# Substitutions in a nanobody designed against a Bacillales helix-turn-helix protein

The target is a helix-turn-helix domain containing protein from Bacillales, or possibly one domain of it: MSHSPYKEYKLRDSRKKRVIVLEELNFLWDAPELADLAEMWQKGLDIQFIAEYFDRDPDEIILALMHLARSDRISQRKGGLLLGL

The starting binder is a 125-residue nanobody: DVQLVESGGGLVQAGGSLRLSCAASGFISSTDFLYWGRQAPGKGREWVSGIFVGDGITAYASSVKGRFTISRDNAKNTLYLQMNNLKPEDTALYYCAKRVNPDDPYGPIDDYFYWGQGTQVTVSS

Co-folded model of the target and the binder:
Amino acid sequence: MSHSPYKEYKLRDSRKKRVIVLEELNFLWDAPELADLAEMWQKGLDIQFIAEYFDRDPDEIILALMHLARSDRISQRKGGLLLGL
Amino acid sequence: DVQLVESGGGLVQAGGSLRLSCAASGFISSTDFLYWGRQAPGKGREWVSGIFVGDGITAYASSVKGRFTISRDNAKNTLYLQMNNLKPEDTALYYCAKRVNPDDPYGPIDDYFYWGQGTQVTVSS
Repeated sequence: MSHSPYKEYKLRDSRKKRVIVLEELNFLWDAPELADLAEMWQKGLDIQFIAEYFDRDPDEIILALMHLARSDRISQRKGGLLLGL
Repeated sequence: DVQLVESGGGLVQAGGSLRLSCAASGFISSTDFLYWGRQAPGKGREWVSGIFVGDGITAYASSVKGRFTISRDNAKNTLYLQMNNLKPEDTALYYCAKRVNPDDPYGPIDDYFYWGQGTQVTVSS
């Protein structure tokens, strides 16, 4: 019946005013890449350098660093996670 | 303190090549970053390529990948940028820069940069 499935679809449409922030970014990382990223961060490489190295959006680097920090796999350094934000 | 002096710029035909040099006087630490930037007339500065002194890891802006190669001669304390297949949009003042990785936190990041004066590259069509 069009009402029940269409109503759920309509409810999703009425919720189109919700925004999925950063939905265009690629959140997927290979585990070895995350290990390399953690090492580069600890060595002091800046976000721009790291982004170009991985051919990733700088915002994707920041998100991955946030993940690593929340997992205690990296520590704070000069410039912190907020450098350039 | 360190001084950075660029050379090797000039006029070149599209499709041609140039090799830029950046002579550093003074100390370069294994924790330093060296890189090339450029500024076209009426535009802001653009990051081009960088190298981490410690382990030699390199990175390139997408606009120059496959055409430009950054390298360093440790014995001469000199940074190079080999530019191949040059295009008119590569016309710019090219400068090298050194970013220190300071031990002390909390300073503004821009205070840790050392800049050269630049060398002009002009690519004619």

The site comprises target residues M40, K43, Q48, F49, E52 and Y53 in helices, and G44, L45, D46, D55, K78, G79 and L82 to L85 in loops. Numbering is sequential along each chain, and residues belong to the binder unless marked as the target's. All structures and binding outcomes are computational predictions, presumably reasonable guesses from a model, not measured results. Each design is made from, and compared with, the best so far, called the working design.

## 1. D104Y

D104Y replaces a CDR3 acid with an aromatic residue. The contacts of D104 are unknown, since the starting design cannot be placed reliably on the target. For this variant, predicted binding probably persists about unchanged. Its placement is also uncertain, and the substitution is not kept.

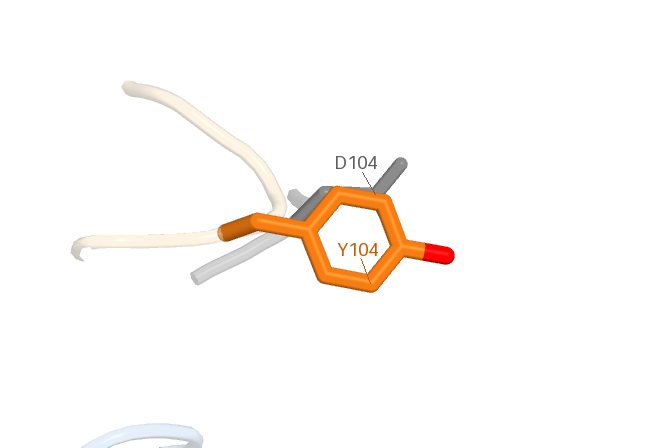
D104Y, with the old binder laid onto the new pose and no target residue near enough to draw; close-ups show old side chains gray, new ones orange and target residues blue. The close-ups each come from a single predicted structure, whose polar contacts are dashed; some don't hold up in repeat predictions, and the text doesn't count them.

## 2. F33A

F33A trims a CDR1 ring, whose contacts are likewise unknown, to a methyl group. The variant is predicted to outperform the working design and replaces it. A credible pose emerges, with A33 grazing target L45, which suggests that the ring obstructs a close approach.

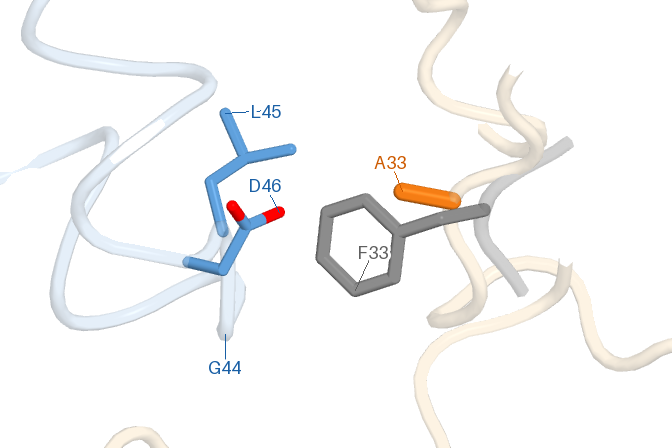
F33A beside target G44, L45 and D46.

## 3. D55Q

D55Q neutralizes a CDR2 aspartate that forms a salt bridge with target K43. The variant's predicted engagement with the target fades. No dependable pose remains, plausibly because the charge pair helps to locate CDR2, and the binder keeps D55.

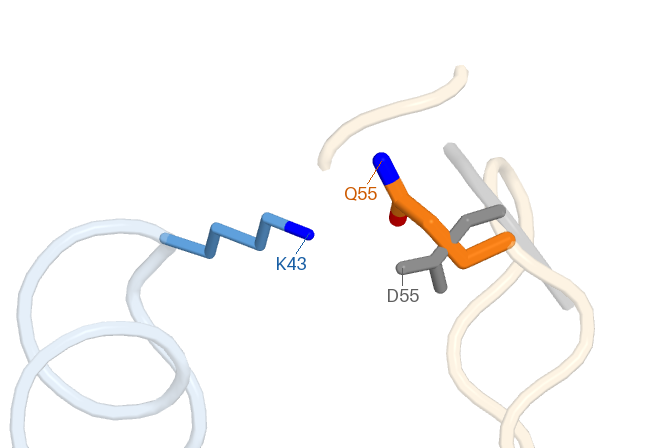
D55Q beside target K43.

## 4. A59K

A59K puts a long, charged side chain in CDR2, where alanine rests against target F49, E52 and Y53. Predicted binding drops sharply, so A59 stays. The variant has no settled pose. Although lysine could in principle pair with target E52, there is probably too little room beside the two rings.

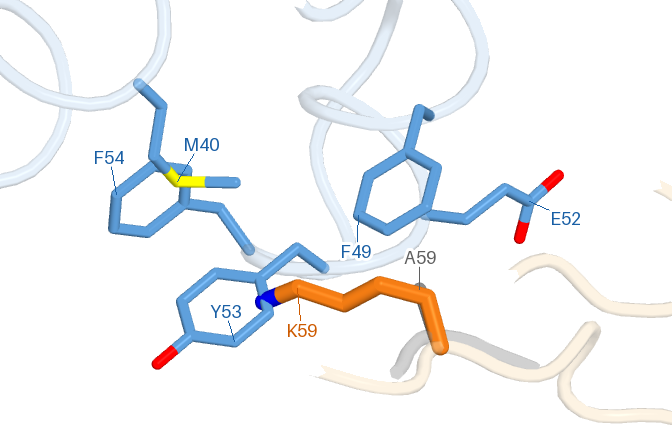
A59K laid onto the earlier design's pose, with target M40, F49, E52, Y53 and F54.

## 5. I57W

I57W enlarges a CDR2 residue that lies against target F49 and Y53. It yields a binder expected to grip the target far less firmly, and is discarded. The model cannot place it reliably. Hydrophobicity alone seems insufficient here, as the indole may be too bulky.

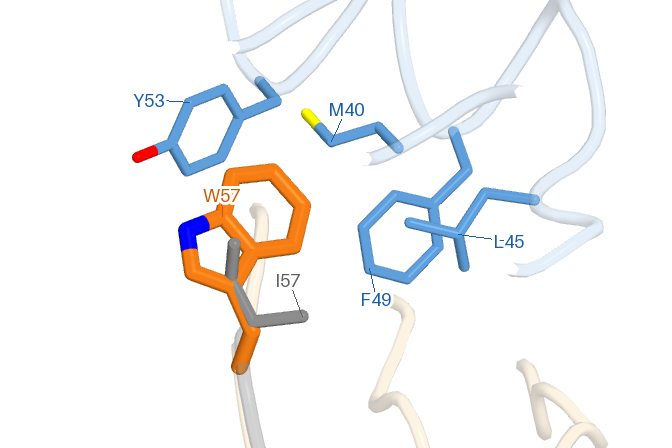
I57W laid onto the earlier design's pose, with target M40, L45, F49 and Y53.

## 6. T31S, A33F, I57T and Y106R

This design alters T31, which has no steady contact; A33, which grazes target L45; I57, which meets target F49 and Y53; and Y106, which leans on target L82 from CDR3. Modelled binding deteriorates, and the set is dropped. The pose becomes uncertain. The restored ring at 33 and the more polar residue at 57 are plausible causes, but neither is isolated.

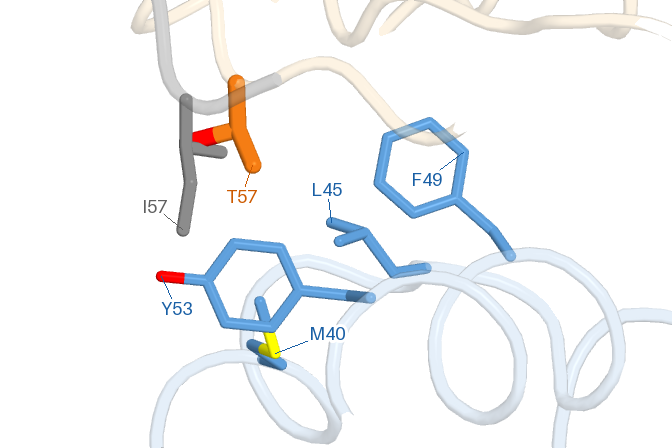
I57T with target M40, L45, F49 and Y53.

## 7. A33I

A33I installs a branched aliphatic side chain where alanine only just reaches target L45. In the prediction it outperforms the working design, and it is carried forward. I33 nestles against target L45 and F49, apparently filling space that alanine leaves empty without the bulk of phenylalanine. The gain comes despite R99 approaching the like-charged target R77.

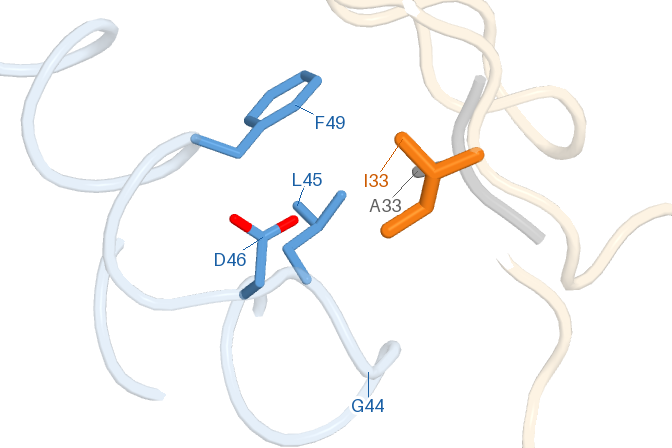
A33I with target G44, L45, D46 and F49.

## 8. S30D, F52Y, T58N and P105V

Before these substitutions, S30 in CDR1 has no steady partner, and F52 in CDR2 lies against target K43 and L45. T58 brushes target F49 and Y53, and P105 in CDR3 brushes target K78. The variant's engagement likely intensifies in the model, and it becomes the working design.

D30 remains free, Y52 and N58 keep their predecessors' partners, and V105 makes a backbone hydrogen bond to target K78. The pose shifts, bringing Y35 and W47 against target L85 and P102 against target K78, while I57 leaves target F49 and R99 moves away from target R77. Added packing and reduced repulsion could explain the gain, though no single substitution can be credited.

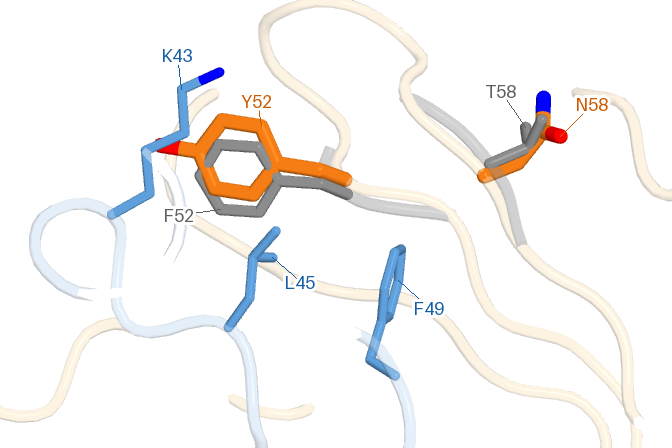
F52Y and T58N with target K43, L45 and F49.

## 9. I57L, R99K, I109H and F113A

I57 now sits against target M40 and Y53. In CDR3, R99 hydrogen-bonds to the backbone of target G44 and contacts target L83, I109 covers target L82 and L83, and F113 covers target G84 and L85. Given these four substitutions, predicted binding drops, and none is kept.

L57 retains both partners, but K99 makes only glancing contacts, and H109 and A113 make no steady ones. N101 gains a hydrogen bond to the backbone of target K43, while P102 loses its bond to target K78. Poorer coverage of the target's terminal leucines is a likely cause.

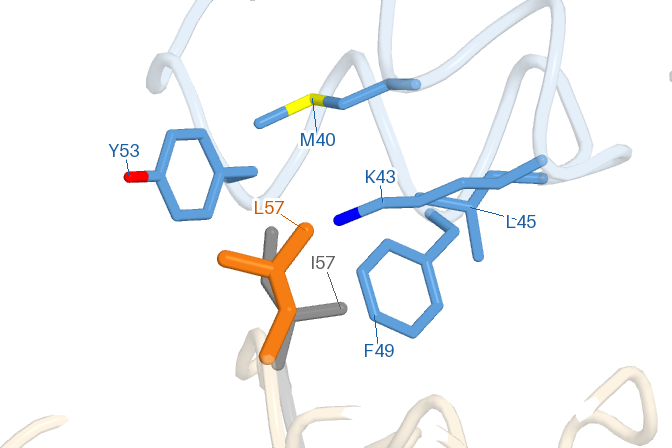
I57L with target M40, K43, L45, F49 and Y53.

## 10. R99G, I109S, Y112F and F113D

The same three CDR3 positions change, together with Y112, which rests on target L83. The set yields a binder predicted to hold the target far less firmly, and is rejected. None of the new residues makes a lasting contact. The pose shifts, Y35 loses its packing against target D46 and L85, and W47 also leaves target L85. Small or polar replacements presumably cannot cover this hydrophobic stretch.

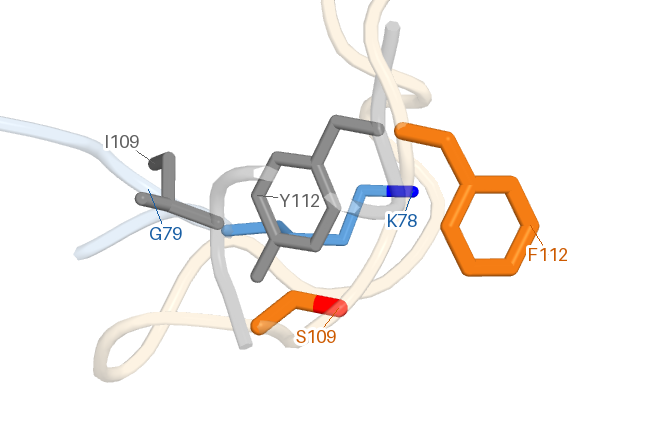
I109S and Y112F, with the old binder laid onto the new pose, and target K78 and G79.

## 11. I33F, I57T, N58T and I109G

Three isoleucines are replaced: I33 on target L45 and F49, I57 on target M40 and Y53, and I109 on target L82 and L83. N58, which skims target F49 and Y53, reverts to threonine. For this variant, computed binding deteriorates greatly, and the working design stands. No reliable pose is found, perhaps because three hydrophobic contacts are disturbed at once.

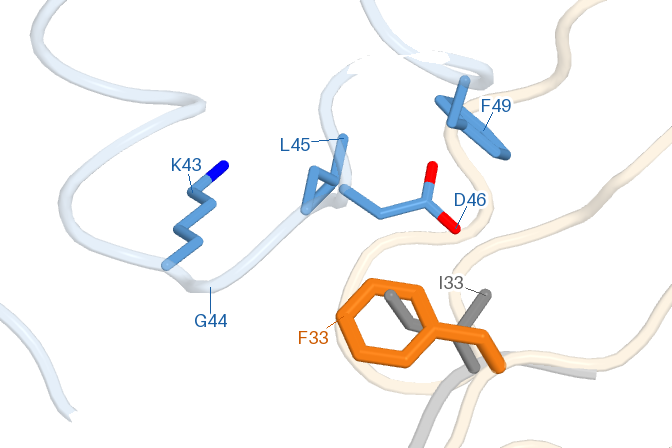
I33F with target K43, G44, L45, D46 and F49.

## 12. P102D

P102D replaces a CDR3 proline that lies against target K78 and L83 and makes a backbone hydrogen bond to that lysine. The variant is predicted to underperform the working design, so P102 stays. D102 only grazes target K78, and D103 takes over the hydrogen bond. Y35 and W47 lose target L85, and F113 loses target G84. Proline's rigidity and packing seem to matter more than a possible charge pair.

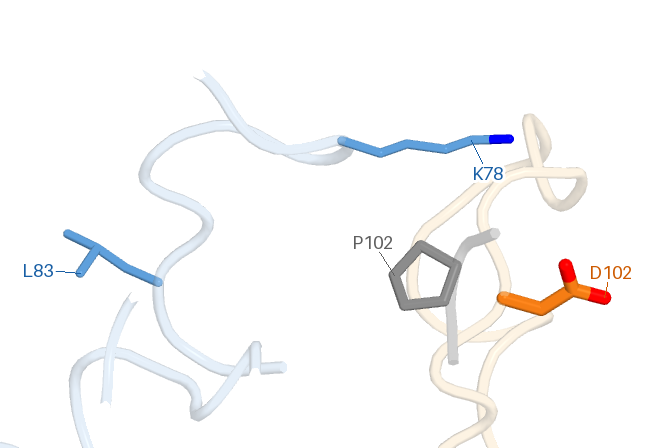
P102D with target K78 and L83.

## 13. Y35T, D55K, I57Q and I109Y

Y35 in CDR1 hydrogen-bonds to target D46 and lies against it and target L85. The binder's D55 pairs with target K43, while I57 meets target M40 and Y53, and I109 target L82 and L83. With all four replaced, predicted engagement fades markedly, and the set is discarded. The pose is unresolved. Repulsion between K55 and target K43 may contribute, alongside lost packing.

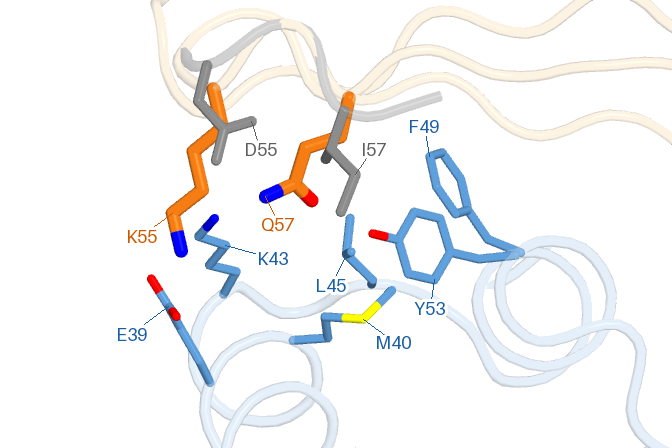
I57Q and D55K laid onto the earlier design's pose, with target residues including M40, K43, F49 and Y53.

## 14. A97E

A97E adds an acid at the base of CDR3, where alanine lightly touches target L85. Modelled binding drops, and A97 is retained. E97 finds no steady partner, Y35 and W47 lose target L85, and I109 loses target L82. The charge probably unsettles this nonpolar region, and new hydrogen bonds from N101 and D103 to the backbone of target K43 and K78, respectively, apparently do not compensate.

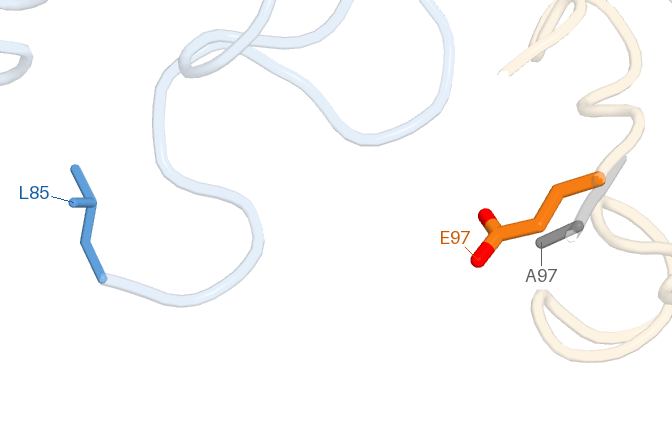
A97E beside target L85.

## 15. Y35F, Y52R, D103S and Y112W

This set alters Y35 at target D46 and L85, Y52 at target K43 and L45, Y112 at target L83, and D103, which just reaches target K78. It yields a binder expected to grip far less firmly, and is not adopted. Its placement is uncertain. Losing the Y35 hydroxyl and putting arginine beside target K43 are both plausible penalties.

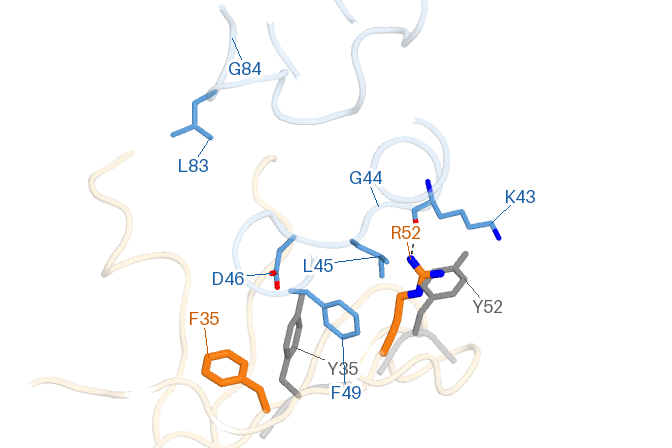
Y52R and Y35F with target residues including K43, L45, D46 and F49.

## 16. D111E

D111E lengthens a CDR3 acid that has no steady contact with the target. Predicted binding persists essentially unchanged, and the working design keeps D111. E111 is equally unengaged, as might be expected of a conservative change outside the contact surface.

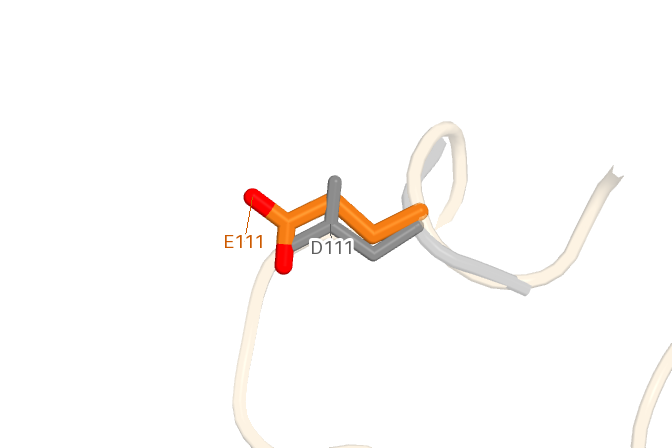
D111E, with no target residue near enough to draw.

## 17. I33F

I33F alone restores the starting residue where isoleucine contacts target L45 and F49. The variant is predicted to underperform the working design by a wide margin, so I33 stays. F33 meets target G44 and L45 but misses target F49. Y35 loses its packing against target D46 and L85, and W47 loses target L85. The ring appears to displace its neighbours, consistent with the earlier benefit of removing it.

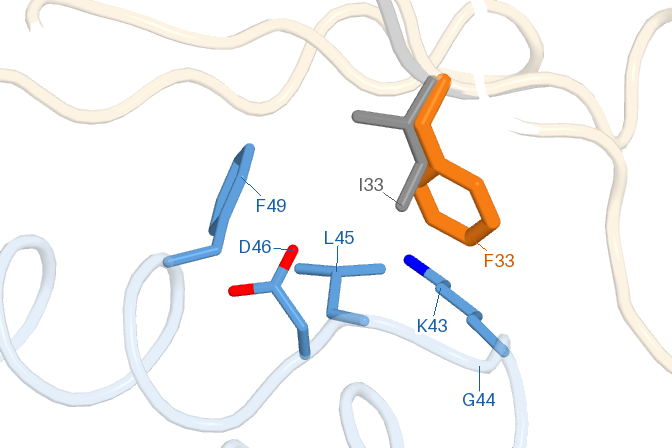
I33F among target K43, G44, L45, D46 and F49.

## 18. Y35F

Y35F removes only the hydroxyl from the tyrosine that hydrogen-bonds to target D46 and rests against it and target L85. The variant's computed engagement fades steeply, and Y35 is retained. F35 has no steady contact, W47 loses target L85, and F113 loses target G84 and L85, although R99 gains a salt bridge to target D46. The hydroxyl probably anchors the ring and, through it, the surrounding packing.

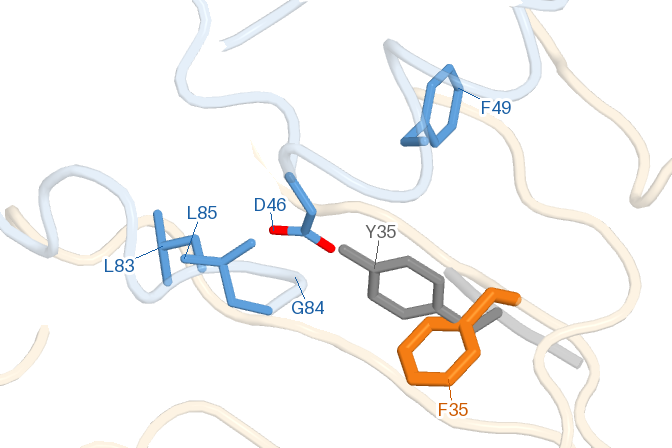
Y35F with target D46, F49, L83, G84 and L85.

## 19. G50N, I51L, I109M and F113L

G50 and I51 in CDR2 skim target F49, while I109 and F113 together span target L82 to L85. Given these substitutions, predicted binding drops heavily, and the set is rejected. No trustworthy pose remains to explain why. Crowding at position 50 and altered side-chain shapes in CDR3 are both possible.

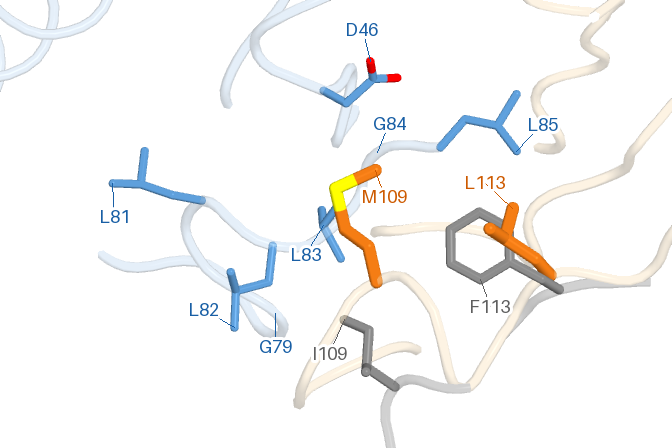
I109M and F113L laid onto the earlier design's pose, with target residues including L82, L83, G84 and L85.

## The final design and the target's preferences

Design 8 is the best overall, differing from the start by S30D, F33I, F52Y, T58N and P105V. It is predicted to bind far better than the start, with moderate confidence in its interface.

Its sequence is: DVQLVESGGGLVQAGGSLRLSCAASGFISDTDILYWGRQAPGKGREWVSGIYVGDGINAYASSVKGRFTISRDNAKNTLYLQMNNLKPEDTALYYCAKRVNPDDVYGPIDDYFYWGQGTQVTVSS

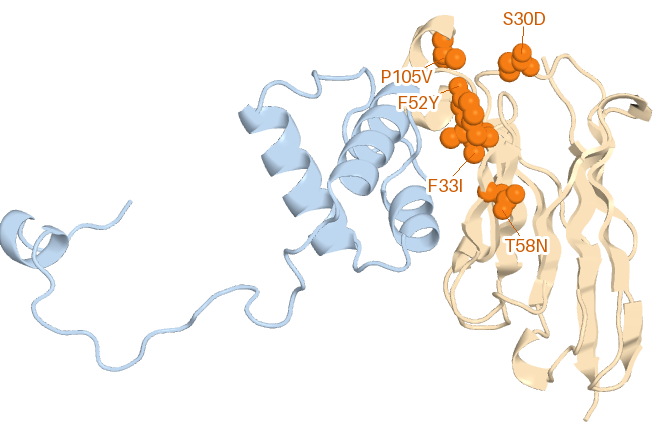
The final complex, with the target pale blue, the binder pale orange and side chains that differ from the start as orange spheres.

Around the target's helices, the predictions favor closely fitted nonpolar side chains: a medium aliphatic residue at 33 for target L45 and F49, another at 57 for target M40 and Y53, and a small residue at 59. They also favor an acid at 55 for target K43 and a tyrosine at 35 for target D46. Aromatic Y52 and framework W47 extend the modelled packing, while framework S62 and K65 hydrogen-bond to target E52.

Along target K78 and L82 to L85, the predictions favor proline at 102 and broad coverage by R99, I109, Y112 and F113, although those four are varied only in groups. Framework W115 adds a contact with target L85. The changes to avoid, each predicted to weaken binding on its own, are phenylalanine at 33 or 35, a neutral glutamine at 55, tryptophan at 57, lysine at 59, and an acid at 97 or 102.